A glutamate set in a helix, directly beside a tryptophan, marks the site studied here on an RNase H type-1 domain-containing protein from oak (Quercus). The binder is a 126-residue nanobody. All structures and changes in binding described here are computed predictions; none has been measured.

The target, possibly a single domain of the protein: MEDVGLMVTTAWGIWTNRNEVRHGKSRKPASVLVGWTKELLENFVMANHSTRPFKDPVEAIWQPPKPSWYKANTNGAVYTQQKETGIGVVIRDHHGEVVAALSKRIKAPLGAVEVEAKAMEEGVRFAWEMGIRDCLFESDSLTVVNAMQRRIEPPSSIINVINGSLSQLYRFREVNFSHVGRSGNKAAHTLAQFAKSVPDQHAWVEEILDCIEGLVAQDVM

The starting nanobody: QVQLQESGGGLVQAGGSLRLSCAASERTDDFAAMGWFRQGPGKEREFAAAIAGYSGILYYADSVKGRFTISRDNDKNTVYLQMNSLKPDDTAVYYCAAGDSADFGRRYDPSYVDYWGQGTQVTVSS

Predicted structure:
């Protein structure tokens, strides 16, 4: 009984269907949605049988998304002395080329998990604004990724931010979430640190900021 | 039903200024972008300026950069186009535009606009 409460089985399908109809796409068959939901429930049962949170393998290096998809890497930074925080978002295509990037200062002393959740929220909103409809959102915060994948109930400090982000997903055609190790998220982290140097926020569209140019090139190998 | 209402058009001498307003029936930050297209005599409707709803990224056509400034007031659900150093070539009907993505501003393409206003005439005399 309690194990079923960690999985939200159908709300995303309803959200996606509305957006797809607006853009001329057909609805997904009910059998596809049921099969996907069943697979998620089976994964949930296995994780809860061990009484441990469900974990994915840690990715050590950044990987490009599949063709016709984009990958949005998100990260947060805490500025303890200023009592502020910052977030960074880097969106890349399947060639690893930057299509958009965001660096945003937040004039509030968020904690570590709170700023990572906020960075994910900003990534979701920014990707949609940029016209991206097939996106893999990636973070080095396993807690945030698991919460967005509905594998755990979010900690109370981030539950509203996570639920707000989930409520925006219906506007996308396809969305996935993944976890990457810190070494595979350095471009987003650098933008989160850069945010202390901007008065509010700065965005780049189809260009690259010098501070991440080397990191982006390194990610493509 | 989203409705966009333009105002502020009129006749002005070359070198002069005008400020266009577009009032939206919904909150301006609920759109991915709002902006302006214009259609001169015998020409196709062309992009002028846009502002992204969440990020605030500004987009300008090359022909208006440095002379036009787009801004918004979310409390009034209004987007503004400040037009300075006006030229006779700026004579056009100016249409407010809004969309569910910023693509009409990124690509200068009216096919990405989801909602249009009725337009306001701007005439720049020599």
């Amino acid at each position: 009984m309690e194990d079923v409460g960690l999985m939200v089985t159908t709300a995303w399908g309803i959200w996606t269907n509305r957006n797809e109809v607006r853009h001329g796409k057909s609805r997904k068959p009910a059998s596809v949605l049921v099969g996907w939901t069943k697979e998620l429930l089976e994964n949930f049962v296995m994780a809860n049988h061990s009484t441990r949170p469900f974990k994915d393998p840690v990715e050590a290096i950044w990987q490009p998304p599949k063709p016709s998809w984009y990958k949005a890497n998100t990260n947060g930074a805490v500025y303890t002395q200023q009592k502020e925080t910052g977030i960074g978002v880097v969106i890349r295509d399947h060639h690893g080329e930057v299509v958009a990037a965001l660096s945003k200062r937040i004039k509030a002393p968020l904690g570590a998990v709170e700023v990572e959740a906020k960075a994910m929220e900003e990534g979701v909103r920014f990707a949609w604004e940029m016209g991206i409809r097939d996106c893999l959102f990636e973070s080095d915060s396993l807690t945030v990724v698991n919460a967005m994948q509905r594998r755990i109930e979010p900690p109370s400090s981030i539950i509203n931010v996570i639920n707000g982000s989930l409520s925006q997903l219906y506007r996308f055609r396809e969305v996935n979430f993944s976890h990457v190790g810190r070494s595979g998220n350095k471009a987003a982290h650098t933008l989160a640190q850069f945010a202390k140097s901007v008065p509010d926020q700065h965005a780049w569209v189809e260009e690259i900021l010098d501070c991440i140019e080397g990191l982006v090139a390194q990610d493509v190998m | 039903q989203v409705q966009l209402q333009e105002s502020g058009g009129g006749l002005v001498q070359a070198g002069g200024s005008l400020r266009l307003s577009c009032a939206a029936s919904e909150r301006t930050d609920d759109f991915a972008a709002m902006g302006w297209f214009r259609q001169g005599p015998g020409k196709e409707r062309e992009f002028a300026a846009a502002i992204a709803g969440y990020s605030g990224i500004l987009y300008y056509a090359d022909s208006v950069k440095g002379r036009f400034t787009i801004s918004r007031d979310n409390d009034k659900n209004t987007v503004y186009l400040q037009m300075n150093s006006l030229k006779p070539d700026d004579t056009a009907v100016y249409y407010c535009a809004a969309g569910d993505s910023a693509d009409f501003g990124r690509r200068y393409d009216p096919s990405y606009v989801d909602y249009w206003g009725q337009g306001t005439q701007v005439t720049v005399s020599s």

Numbering runs sequentially along each chain and follows no antibody scheme. That glutamate is the target's Glu129, which meets the nanobody's CDR2 and CDR3 loops. Mutations are always in the binder, and each candidate is compared with the current lead, initially the starting design.

## Candidate 1: S55L

The predicted effect of S55L on binding is strongly negative. In CDR2, Ser55 hydrogen-bonds to the target's Glu129 through its side chain and makes backbone hydrogen bonds with Glu129 and Gln201. Leucine is bulkier and has no hydroxyl to offer the carboxylate, which may be why no reliable pose emerges.

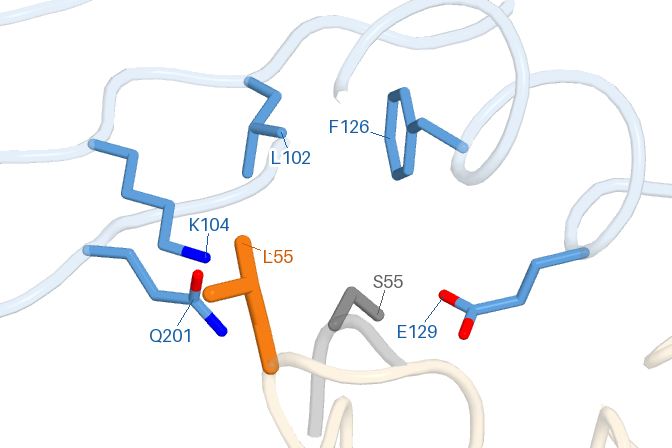
S55L overlaid on the earlier pose near Phe126, Glu129 and Gln201, with the old side chain gray, the new one orange and target residues blue. In every panel, a dashed line is a polar contact in that particular model; the discussion ignores those that don't recur across predictions.

## Candidate 2: A52E

Variant A52E gives a large predicted loss of affinity. Ala52 of CDR2 rests against the target's Glu129, and the variant cannot be placed with confidence. A glutamate here would plausibly crowd that residue and repel its negative charge.

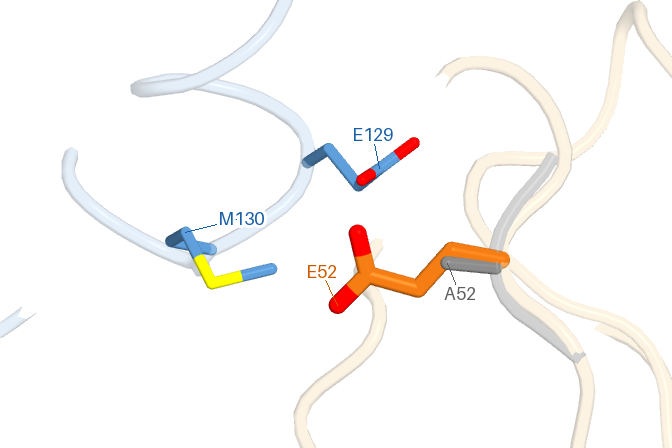
A52E overlaid on the earlier pose, beside the target's Glu129 and Met130.

## Candidate 3: S55G

Following S55G, predicted binding is sharply reduced, and the pose is again uncertain. Glycine cannot crowd the target, so bulk alone does not explain the sensitivity of this position. Losing the hydroxyl bond to Glu129, perhaps along with a looser loop, is a likelier cause.

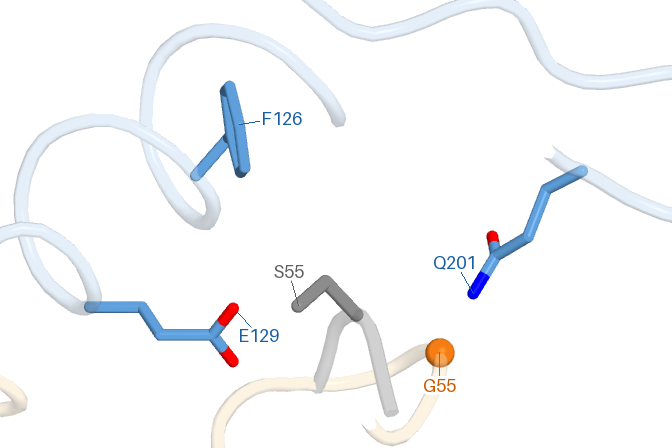
S55G overlaid on the earlier pose, with the target's Phe126, Glu129 and Gln201.

## Candidate 4: Y54N

After Y54N, modelled binding deteriorates greatly. Tyr54 of CDR2 lies against the target's Glu122 and Arg125, hydrogen-bonds to Glu122 and makes a backbone bond with Glu129. The variant has no dependable pose, suggesting that a short amide cannot replace the ring's broad surface.

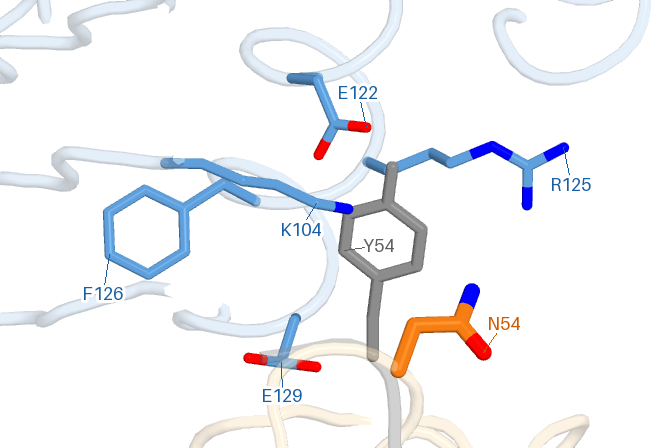
Y54N overlaid on the earlier pose, near the target's Glu122, Arg125 and Glu129.

## Candidate 5: A32G+S55T+D100E

The computed effect of A32G+S55T+D100E is roughly neutral. In CDR1, Gly32 gives up the alanine's contact with the target's Trp128. Thr55 preserves the serine's hydrogen bonds and adds packing against Phe126 and Glu129. In CDR3, Glu100 trades a backbone bond with Arg133 for one with Trp128, against which it also packs, while Ala102 stops packing on Glu129. Gains and losses may cancel, and the current lead stays.

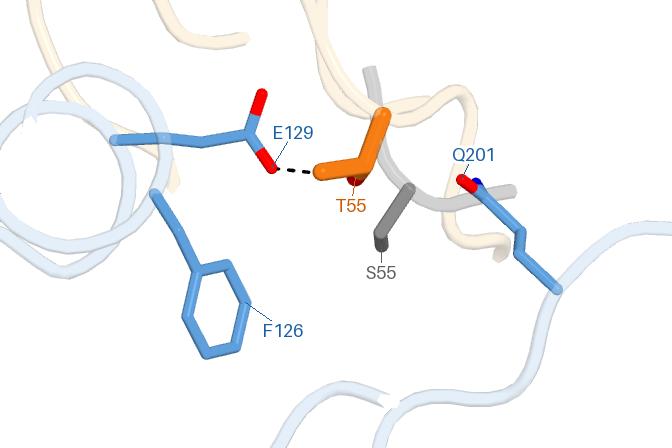
S55T beside the target's Phe126, Glu129 and Gln201.

## Candidate 6: S55Y+D100E+Y115L

Variant S55Y+D100E+Y115L shows a predicted loss of affinity and has no trustworthy pose. Tyr115 of CDR3 had no stable contact, and D100E appeared in the neutral combination above. Suspicion therefore falls on the large ring replacing Ser55, although no mutation is isolated.

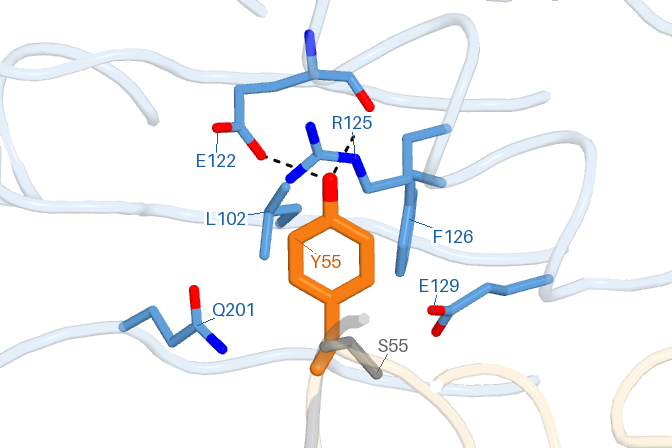
S55Y among the target's Arg125, Phe126, Glu129 and Gln201.

## Candidate 7: D114N

Following D114N, predicted binding is essentially unaltered. Neither residue at this CDR3 position touches the target consistently, so its charge seems to matter little, although Ala102 loses its packing on Glu129. The mutation is not kept.

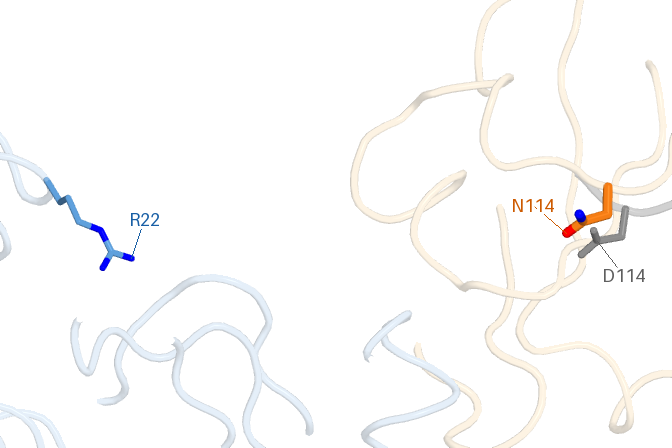
D114N shown with the target's Arg22.

## Candidate 8: G53K

With G53K, modelled binding improves greatly. Gly53 of CDR2 only grazes the target's Glu129, whereas Lys53 forms a backbone hydrogen bond with it. Elsewhere, the binder's Asp30 gains a salt bridge with Arg171, Ala32 packs on Glu129 and Tyr54 exchanges Glu122 for Trp128, while Ala102's packing on Glu129 is lost. The lysine makes no salt bridge, so the benefit may come from steadying a flexible backbone. This becomes the current lead.

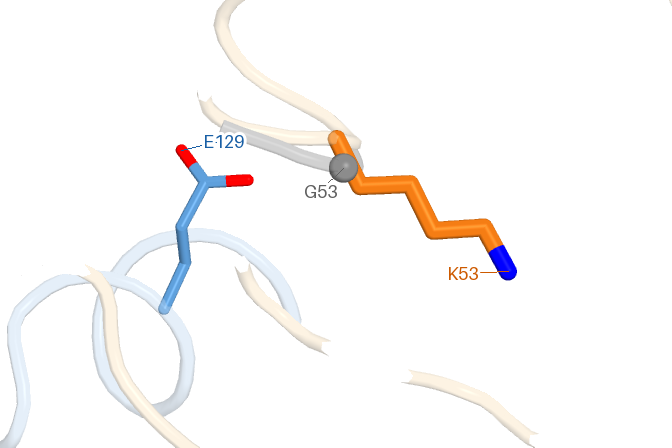
G53K next to the target's Glu129.

## Candidate 9: R27K+K53L

The predicted effect of R27K+K53L is positive, and both mutations are carried forward. Position 27 in CDR1 has no lasting contact before or after, and Leu53 keeps the backbone bond to the target's Glu129. The contacts do not explain the gain, but they suggest that position 53 needs no positive charge.

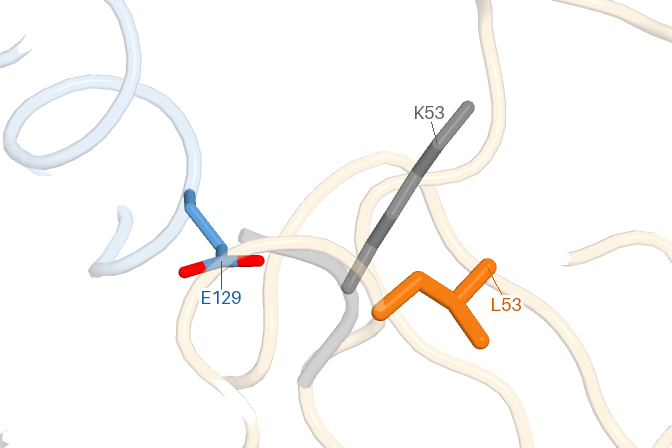
K53L beside the target's Glu129, with the old binder overlaid on the new pose.

## Candidate 10: S101A

Variant S101A brings a large predicted loss of affinity. Ser101 of CDR3 only brushes the target's Trp128, Glu129, Gly131 and Arg133, and alanine's contacts are similarly faint. Yet the pose shifts: Ala32 no longer packs on Glu129, Ser55 leaves Phe126 and Tyr54 loses its backbone bond with Gln201. A new salt bridge from the binder's Arg107 to Glu206 does not compensate. The hydroxyl may help hold CDR3 in shape.

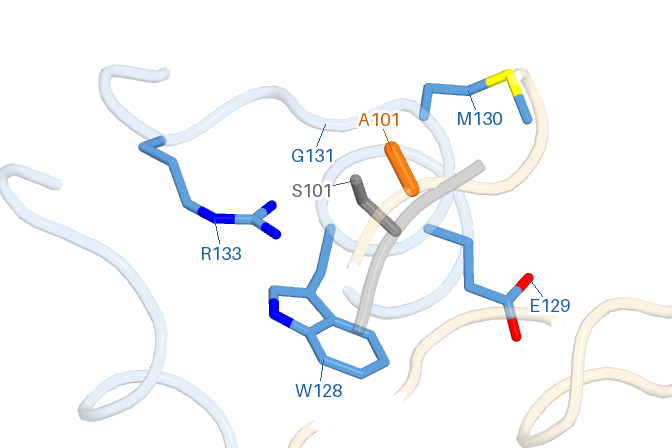
S101A beside the target's Trp128, Glu129, Met130, Gly131 and Arg133.

## Candidate 11: S55T

Following S55T, now made alone, predicted binding is reduced. Threonine retains the hydrogen bonds and adds packing on the target's Glu129, but the binder moves. Tyr54 loses its backbone bond with Gln201 and regains Glu122; Ile57 leaves Met130 and Val205, while Arg106 gains contacts with both. Even one extra methyl seems awkward here, and the earlier neutral result may reflect different accompanying residues.

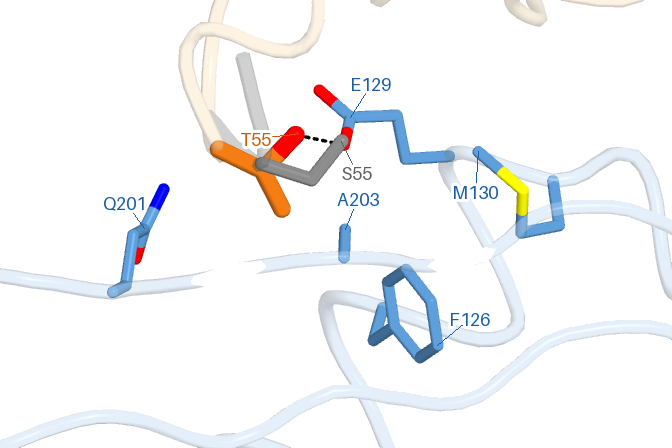
S55T with the target's Phe126, Glu129, Met130, Gln201 and Ala203.

## Candidate 12: I57F+Y59I+D103E

After I57F+Y59I+D103E, modelled binding improves, making this the current lead. In CDR2, Phe57 keeps the isoleucine's packing on the target's Ala203 and Val205 but not on Phe126 or Met130, and Ile59 loses the tyrosine's light touch on Met130 and Val205. In CDR3, Glu103 packs on Gly131, which aspartate scarcely reached. Arg106 gains a bond to the Met130 backbone, and Tyr54 stops packing on Glu129. This candidate alone cannot apportion the credit.

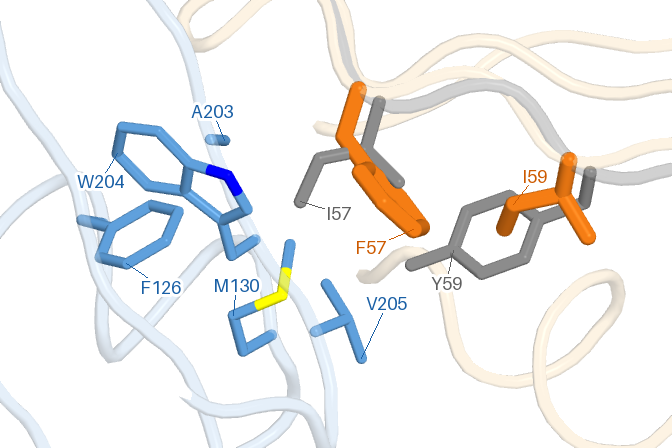
I57F and Y59I near the target's Phe126, Met130, Ala203, Trp204 and Val205.

## Candidate 13: E103D

The predicted effect of reverting with E103D is strongly negative. The shorter side chain loses the target's Gly131 and merely skims Met130. The pose shifts, and although Tyr54 packs on Glu129 again, Asp100 loses its backbone bond with Trp128 and its salt bridge with Arg133, and Arg106 its salt bridge with Glu206. Since the charge is unchanged, glutamate's extra reach probably keeps CDR3 seated. Glu103 stays.

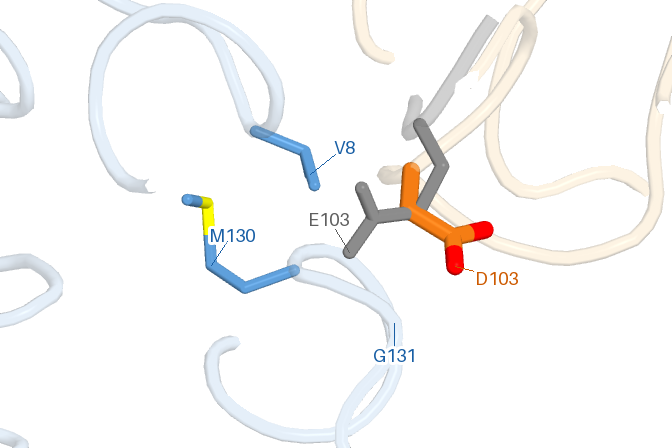
E103D near the target's Met130 and Gly131, with the old binder overlaid on the new pose.

## Candidate 14: I59Y

Variant I59Y yields a predicted gain in affinity and is kept. The restored tyrosine lightly touches the target's Met130 and Val205, where isoleucine had no steady contact, while Arg106 loses its bond to the Met130 backbone. Such faint contacts hardly explain the gain, but Candidate 12 apparently improved despite Y59I.

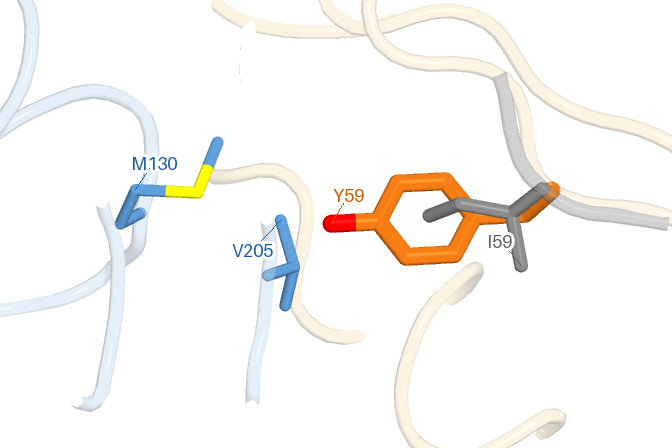
I59Y beside the target's Met130 and Val205.

## What the target asks of a binder

Candidate 14 is the best design overall, carrying R27K+G53L+I57F+D103E. Its interface is modelled with confidence, and its predicted binding is far better than the starting design's.

The final sequence: QVQLQESGGGLVQAGGSLRLSCAASEKTDDFAAMGWFRQGPGKEREFAAAIALYSGFLYYADSVKGRFTISRDNDKNTVYLQMNSLKPDDTAVYYCAAGDSAEFGRRYDPSYVDYWGQGTQVTVSS

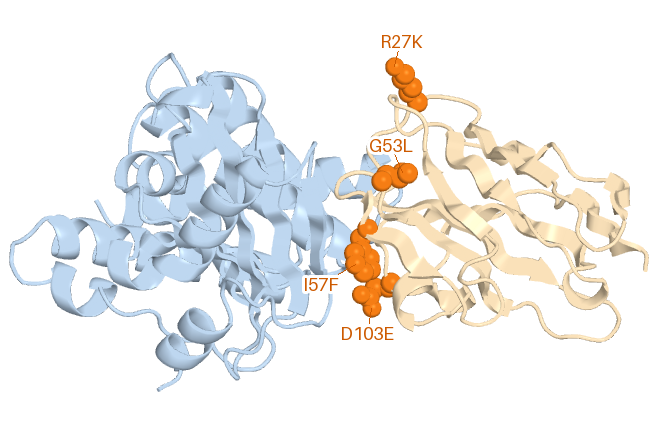
The final complex, with the target pale blue, the binder pale orange and the side chains that differ from the start as orange spheres.

The predictions favor a binder built around the target's Glu129, which makes backbone hydrogen bonds with binder positions 53, 54, 55 and 102. They favor a small alanine at 52, leucine or lysine over glycine at 53, a tyrosine at 54 covering Arg125 and Trp128, and serine at 55, whose hydroxyl bonds to Glu129. Phe57 covers the strand from Ala203 to Val205, though its contribution was never isolated, and tyrosine is preferred to isoleucine at 59.

Around this core, salt bridges pair the binder's Asp30, Asp100 and Arg106 with the target's Arg171, Arg133 and Glu206, respectively, and Ser101 and Glu103 appear to keep CDR3 in place. The models argue against glutamate at 52, asparagine at 54, enlarging or removing the side chain at 55, dropping the hydroxyl at 101 and shortening the acid at 103.